Interviewer: How does an antibody grip a surface where charged helical side chains lie among hydrophobic patches and exposed loop backbone? That is the problem at this site on a C_GCAxxG_C_C family protein from a Clostridiales bacterium.

The target is: MNQQKNRVYILESDALNCAQKVVSLFCEQCGIPQETALRIAHPFGGGLRAGEACGALAGALMIVGLTHGNPDPRTPEDRAACDVRAAEFSRRFKELNGHITCRDLLGIDTSVGENRALANAQGVFHSVCPSVIENTVRLLEELGYGE

The starting Fv is: VH: EVKLHQSGAELVNPGASVKISCKAPGYSYTGRWIEWVKQRPGHGLEWIGEISLDSGKTNYNEKFKDKATFTADTSSNTAYMQLSSLTSDDSAVYYCAKTAFRYWGQGTTVTVSS VL: DIELTQSPSSMYASLGERVTITCKASQDIFGTINWFQQKPGKSPKTLIYHASKLKDGVPSRFSGSGSGQDYSLIISSLEFEDMGIYYCLQLYSRPRTFGGGTKLELK

The two are predicted to dock like this:
Amino acid sequence: MNQQKNRVYILESDALNCAQKVVSLFCEQCGIPQETALRIAHPFGGGLRAGEACGALAGALMIVGLTHGNPDPRTPEDRAACDVRAAEFSRRFKELNGHITCRDLLGIDTSVGENRALANAQGVFHSVCPSVIENTVRLLEELGYGE
Amino acid sequence: EVKLHQSGAELVNPGASVKISCKAPGYSYTGRWIEWVKQRPGHGLEWIGEISLDSGKTNYNEKFKDKATFTADTSSNTAYMQLSSLTSDDSAVYYCAKTAFRYWGQGTTVTVSS
Amino acid sequence: DIELTQSPSSMYASLGERVTITCKASQDIFGTINWFQQKPGKSPKTLIYHASKLKDGVPSRFSGSGSGQDYSLIISSLEFEDMGIYYCLQLYSRPRTFGGGTKLELK
């Protein structure tokens, strides 16, 4: 009974985007209700809706920000705890996955023309995104995020 | 406080094997990896490796790759570590931990007789 | 492997004293460090994670600081129950590695 299907349900959802999947697993221990985190993360799918930064990376950086972000910085040093960690996470993400942009990870820019339909027909969302999301979630856990 | 429950102390002969259990309470979306640690007086603490309670995937410290074998029972939320070919160097307290070492088990003392 | 050099190996301190324990990593670990306390015959108890985050239920007299390779555990005003051995642990890379410990004794 305590083996909750919620992690598998979230990761296997056809409805949640990559950013939503990552943030929803970690948000509550950061003090953010899951509904709020899902709303914030929604527009970050599809690489910022533009084939840019991967949604899984964006979701992870939201968790880094919720953990280490300074809401009232006065000097560059006030940002360092978060900035240093965010930059290093992005570097390791790129090392694990090869790229940081959605278009480069998928090999197609889903924000252009009929490319989303083409990506669906080619199955790239099923062949690429699950492993990127798992790498991202595991990296967060290895670095001490999570409960 | 989250508590991991480990199996009891073991007194074993050289060359034998021993299997230690670690039962994790409850469920969480994250922190599904169980870490294993060896503690000996004079040798400090050493990470043995880890296992996923979801997939059974393992990562071993190279130093312990031929000494320790991890298994897991997902239905009972229990991880196991088997130590083989025991010698006096294996006499130690063994801990499990979860959620990036934020929660620890009570320890299992293994004593390999001379 | 990332080596953690913990200092001092042991120390004496008086009740109410401010105590500082340091941990130096052999490379940048980007704040990916835990501090834990262990009393004789007891299991470890984690105090601090992510270098400076206080675990729930840990008294506010404990704090952590540092960046890069240099980290500290601070007890602002020592209490009798704080006696024990303190360890740092890095989680930045595999294998996970531990400091050698700091035994804290009442003066």

Designer: All structures and binding effects here are computed predictions, not laboratory measurements. HC and LC mark the binder's heavy and light chains, each numbered sequentially. The template is the best design so far.

Interviewer: Take HC G to W at position 26, S to A at 28 and T to Y at 30, with LC F to I at 30. HC G26 has no stable contact, S28 touches target E147, and T30 meets target L25, F26, E141, G146 and E147. LC F30 contacts target V84, R85 and E88. True or false: this costs binding.

Designer: True, predicted binding falls sharply, and no reliable pose emerges. Tyrosine may crowd the threonine's site, but the four effects cannot be separated.

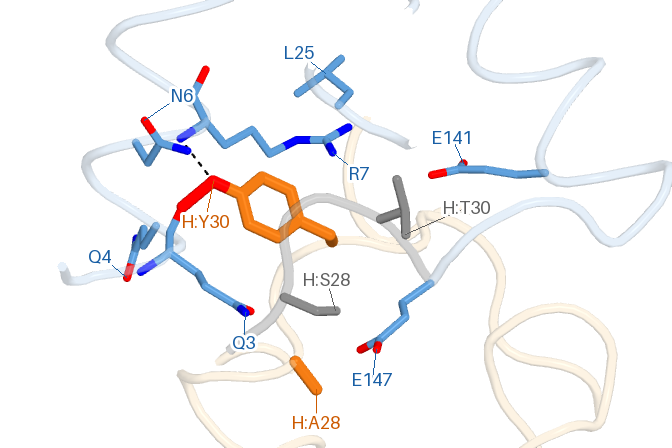
HC T to Y at position 30 and S to A at 28 near target L25, E141 and E147, with old side chains gray, new ones orange and target residues blue. Here and below, any dashes link polar atoms that lie close in one sampled model; the description keeps to bonds found in a majority of the models.

Interviewer: Is HC Y to Q at position 29, D to E at 54 and R to H at 102, with LC G to S at 31, an improvement? HC Y29 rests against target N6, R7, I10 and L25. HC D54 pairs with target R7, while HC R102 and LC G31 hydrogen-bond to target G146 and R85, respectively.

Designer: No, it's a large predicted step backward. Without a dependable pose, the cause stays open.

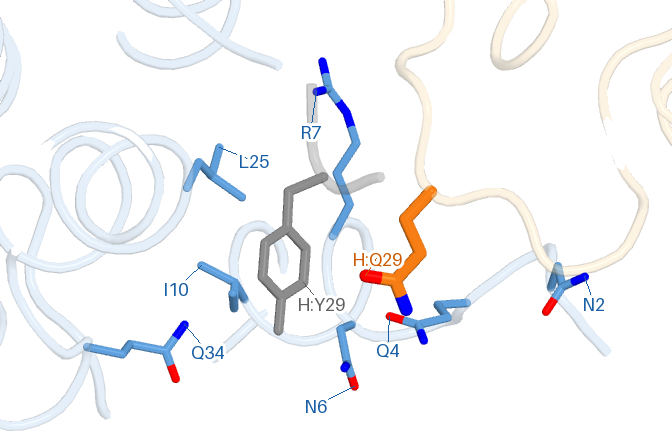
HC Y to Q at position 29, overlaid on the template pose near target N6, R7, I10 and L25.

Interviewer: Does HC Y to N at position 29 alone, removing that ring from target N6, R7, I10 and L25, make a better or worse binder?

Designer: A better one, as modelled, and it becomes the template. HC N29 keeps the backbone hydrogen bond to target R7 and still touches L25. The ring seems dispensable, though the contacts don't explain the gain.

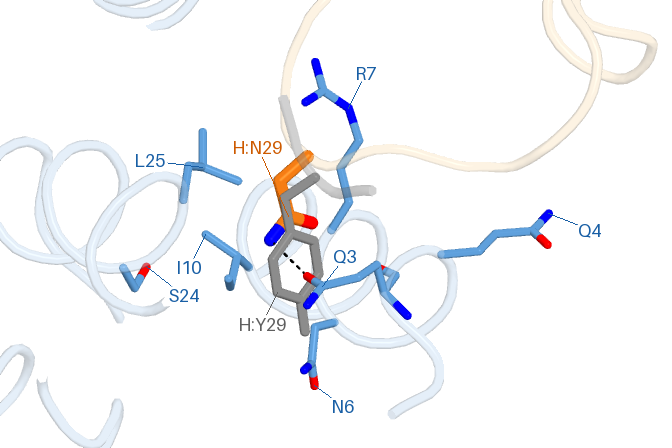
HC Y to N at position 29 beside target R7, I10 and L25.

Interviewer: How would the binder fare with HC D to W at position 54, S to N at 55 and A to V at 100, plus LC Y to F at 49? In order, the old residues pair with target R7, hydrogen-bond to E134, graze E141 and E142, and lean on G144.

Designer: Likely far worse than the template, with no trustworthy placement. Added bulk could be responsible, but no mutation is isolated.

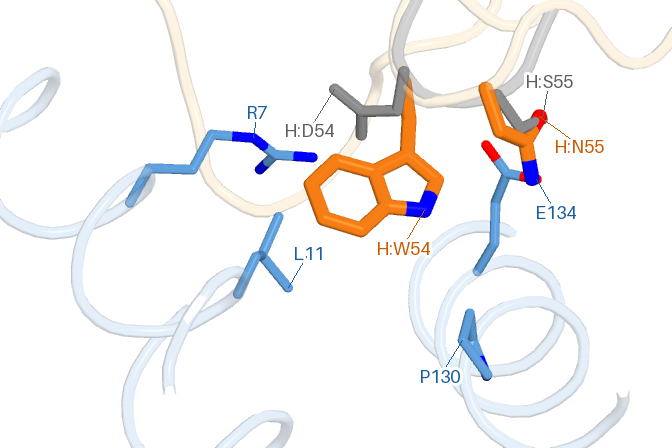
HC D to W at position 54 and S to N at 55, overlaid on the template pose near target R7 and E134.

Interviewer: True or false: HC D to S at position 54, giving up the salt bridge to target R7, costs binding.

Designer: False; it gains predicted binding and is carried forward. HC S54 only brushes target E134. HC N29 picks up target L11, though its backbone bond to R7 goes. A small neutral residue may let neighboring loops settle differently.

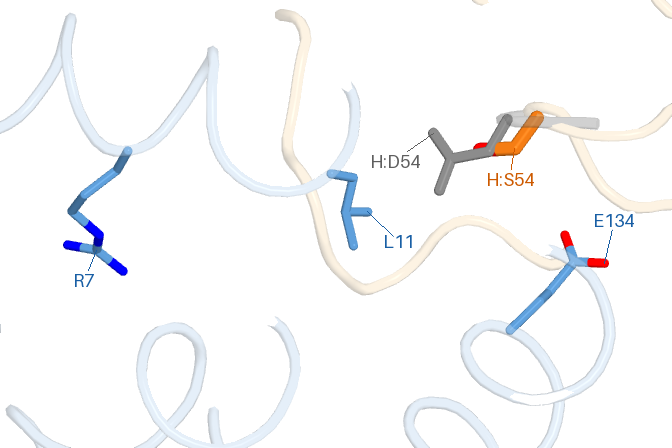
HC D to S at position 54 near target R7, L11 and E134.

Interviewer: Consider HC S to R at position 55, N to G at 59 and R to D at 102, with LC T to A at 32. HC S55 hydrogen-bonds to target E134, and HC R102 to the backbone of target E141, Y145 and G146. HC N59 skims target R138, and LC T32 skims target E142 and L143. An improvement?

Designer: No, the prediction is much worse and the pose unresolved. Aspartate cannot donate arginine's hydrogen bonds, which may contribute.

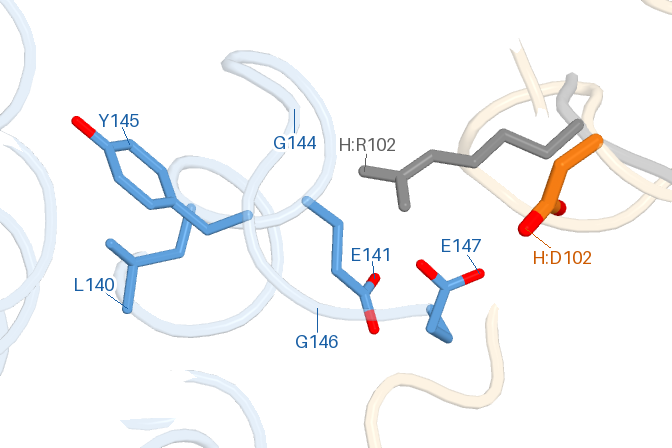
HC R to D at position 102, overlaid on the template pose near target E141, Y145 and G146.

Interviewer: And HC R to F at position 102 alone, replacing those bonds and arginine's packing against target G144: better or worse?

Designer: A far worse binder in the prediction, with no credible pose. All three replacements here accompany large losses, suggesting that the target's backbone carbonyls favor a long, positive hydrogen-bond donor.

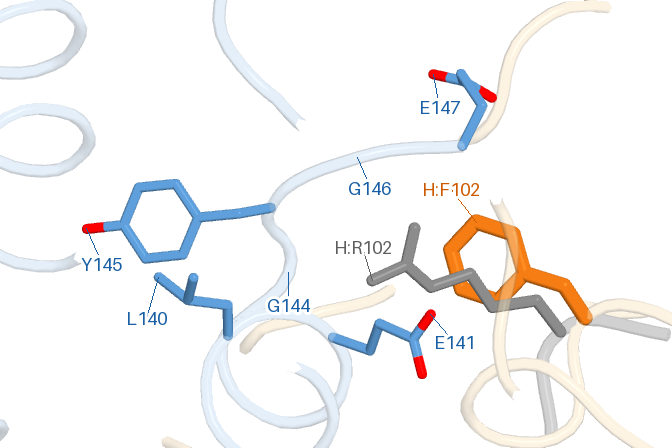
HC R to F at position 102, overlaid on the template pose near target E141, G144 and G146.

Interviewer: LC L91 hardly reaches target R92 and E142. How would L to F at position 91 fare?

Designer: Likely on par, so the template stays. The ring meets target L143 and the pose shifts. Gains at target K5, N6 and R7 may offset losses at L11, E134 and R138.

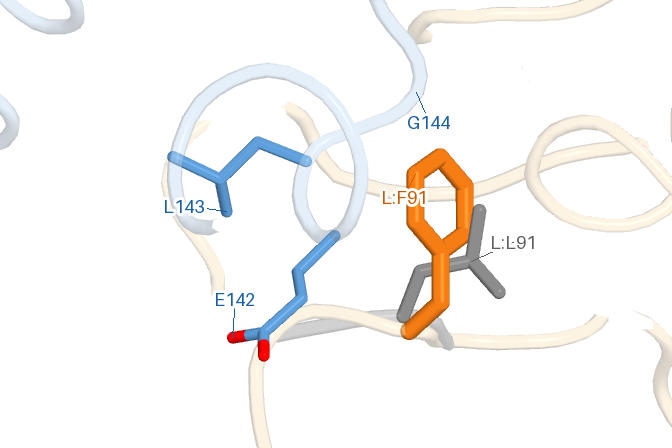
LC L to F at position 91 near target L143, with the template overlaid on the new pose.

Interviewer: The backbone of HC G31 hydrogen-bonds to target E141. True or false: G to L at position 31 costs binding.

Designer: True, much of the predicted binding is lost. Leucine touches target L11 instead, and HC N29 loses target R7, L11 and L25. A side chain here probably displaces the loop.

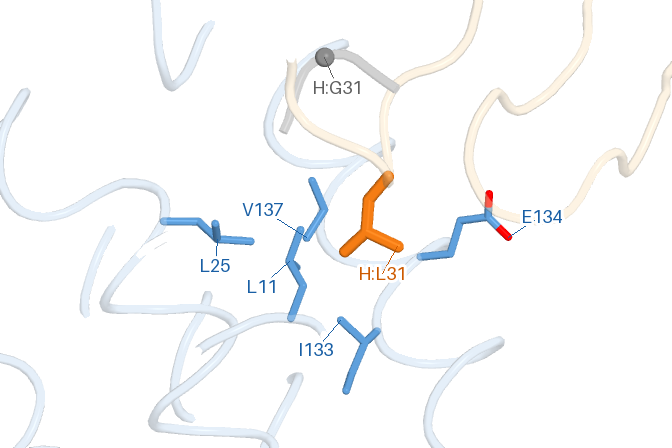
HC G to L at position 31 near target L11 and L25, with the template overlaid on the new pose.

Interviewer: Is HC G to D at position 31 and K to R at 57, with LC Y to W at 49 and K to V at 53, an improvement? The old HC residues hydrogen-bond to target E141 and S131, respectively, and both LC residues contact target G144.

Designer: No, it's a major computed setback, without a convincing pose. Aspartate near target E141 might be repelled, though the other mutations could matter too.

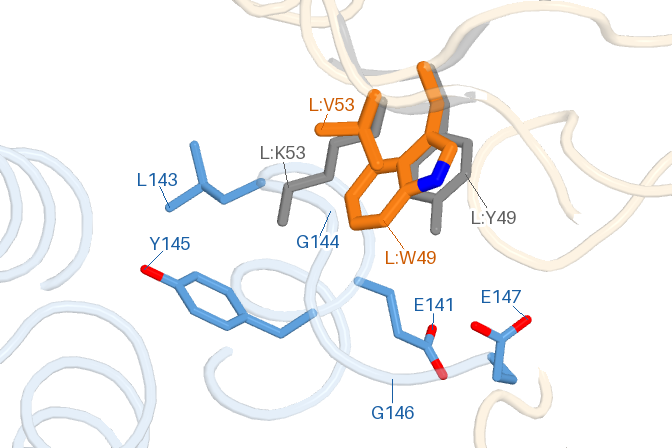
LC K to V at position 53 and Y to W at 49, overlaid on the template pose near target G144.

Interviewer: HC T30 sits against target L25 and V137. Does T to N at position 30 make a better or worse binder?

Designer: A worse one, by prediction. HC N30 makes a backbone hydrogen bond to target R7 but loses that packing. Threonine's methyl group probably suits this hydrophobic patch better than an amide.

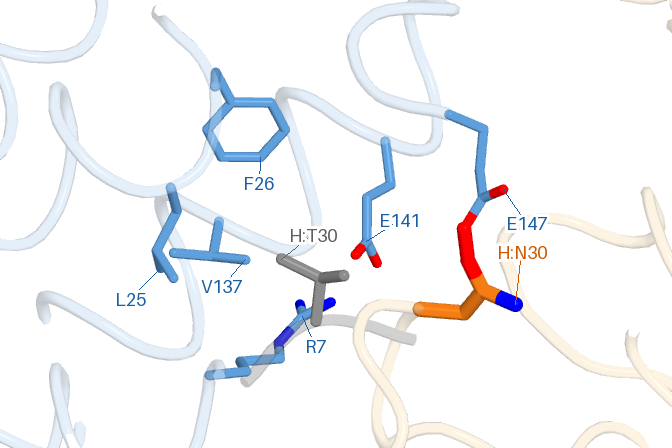
HC T to N at position 30 near target R7, L25 and V137.

Interviewer: LC Y92 hydrogen-bonds to target R91 and R92. Were the binder to carry Y to K at position 92, how would it fare?

Designer: Likely level with the template, which stays. Lysine lies against target R92, close to the like charge of R91. New contacts from LC F30 to target V84 and R85 may compensate.

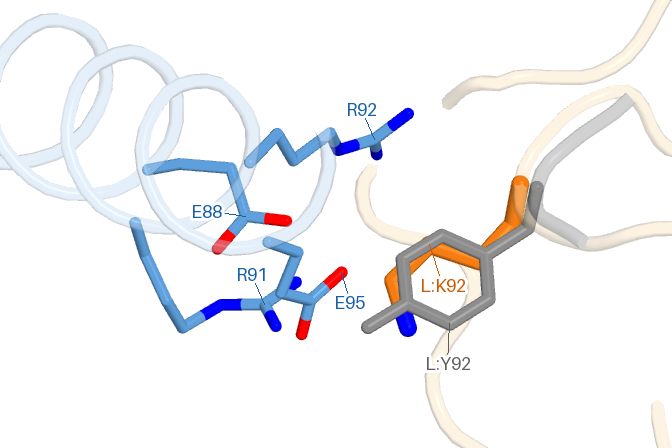
LC Y to K at position 92 beside target R91 and R92.

Interviewer: Take HC K to R at position 57 and F to L at 101, with LC F to I at 30 and L to F at 91. HC K57 bonds to target S131, and HC F101 has no stable contact. LC F30 touches target E88, while LC L91 grazes target R92 and E142. True or false: binding suffers.

Designer: False; predicted binding improves, and all four enter the template. In a shifted pose, LC I30 covers target V84, R85 and E88, and LC F91 meets target L143. HC R57 brushes target E134, and HC L101 still has no lasting contact. HC N29 gains target K5 and N6, while HC G31 loses its bond to target E141. Broader LC packing may help, but LC F91 alone is neutral and no single mutation earns the credit.

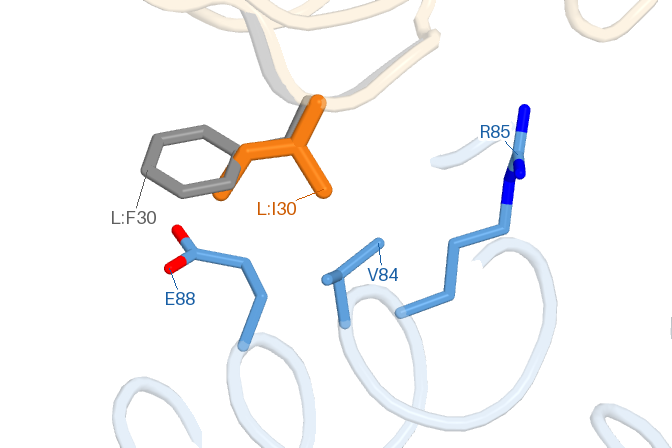
LC F to I at position 30 near target V84, R85 and E88, with the previous template overlaid on the new pose.

Interviewer: HC G26 makes no consistent target contact. Is G to F at position 26 an improvement?

Designer: No, it's predicted to be on par and isn't kept. The ring finds no partner on the target either, which probably explains it.

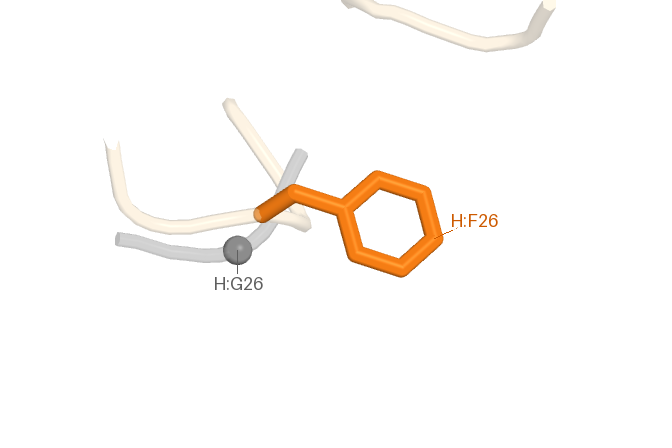
HC G to F at position 26, with no target residue close enough to draw.

Interviewer: LC S52 also lacks a stable contact. Is S to D at position 52 better or worse?

Designer: Neither; modelled binding stays comparable, and the template stands. The aspartate seems too distant from the target to matter.

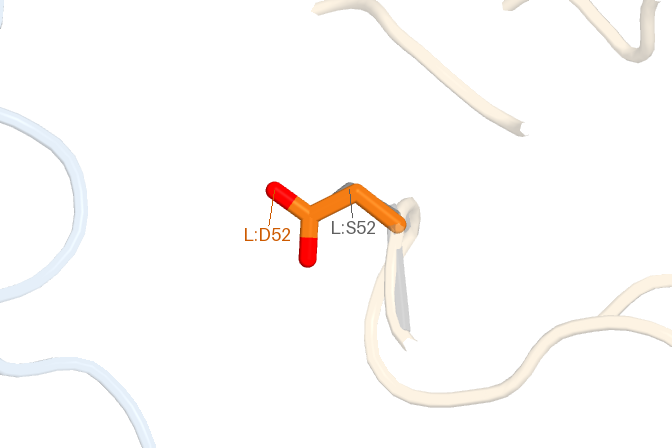
LC S to D at position 52, with no target residue in drawing range.

Interviewer: LC Y92 now packs against and hydrogen-bonds to target E88, and its backbone bonds to target R92. How would Y to T at position 92 fare?

Designer: Likely on par, so tyrosine stays. Threonine keeps only the backbone bond, and LC I30 loses target V84 and R85. With lysine also tolerated, the ring appears optional.

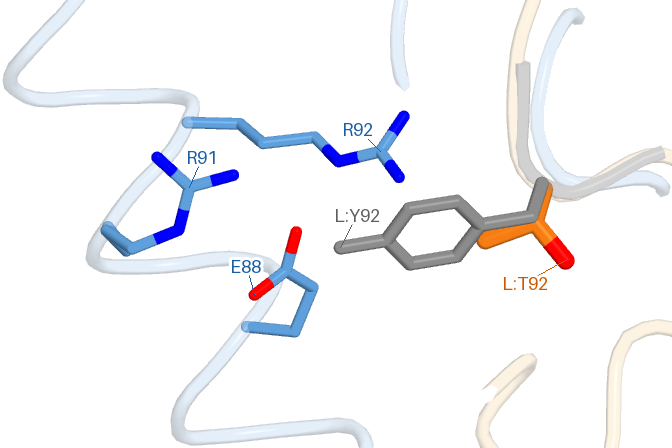
LC Y to T at position 92 near target E88 and R92.

Interviewer: Which design comes out best overall?

Designer: The current template, predicted to bind far better than the start, with a confidently modelled interface. It carries HC N29, S54, R57 and L101, and LC I30 and F91.

Its sequence is: VH: EVKLHQSGAELVNPGASVKISCKAPGYSNTGRWIEWVKQRPGHGLEWIGEISLSSGRTNYNEKFKDKATFTADTSSNTAYMQLSSLTSDDSAVYYCAKTALRYWGQGTTVTVSS VL: DIELTQSPSSMYASLGERVTITCKASQDIIGTINWFQQKPGKSPKTLIYHASKLKDGVPSRFSGSGSGQDYSLIISSLEFEDMGIYYCLQFYSRPRTFGGGTKLELK

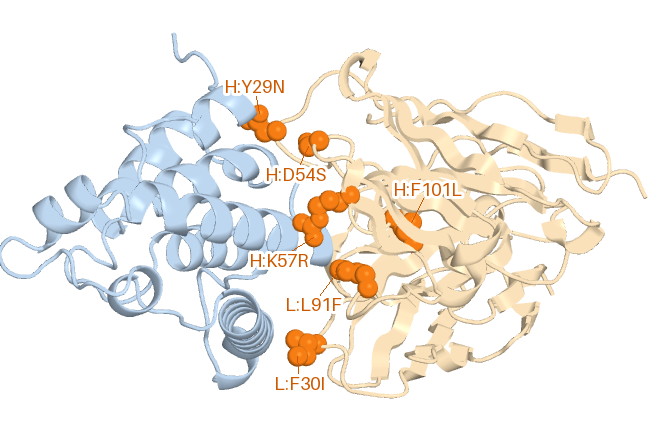
The final complex, with the target pale blue, the binder pale orange and side chains that differ from the start as orange spheres.

Interviewer: What does this target want from a binder?

Designer: The predictions favor hydrogen-bond donors along the backbone of target G144 to E147, notably arginine at HC 102, alongside HC K98, HC T99 and LC H50. HC E50 and LC R94 supply opposite charges for target R138 and E142.

Near target R7 and L25, they favor compact residues: asparagine, threonine and glycine at HC 29 to 31, and serine at HC 54. Hydrophobic LC I30 and F91 meet target V84 and L143, though their benefit appears only within a combination. HC 26, LC 52 and LC 92 show some tolerance. The clearest things to avoid are bulk at HC 31, an amide at HC 30 and losing the arginine at HC 102.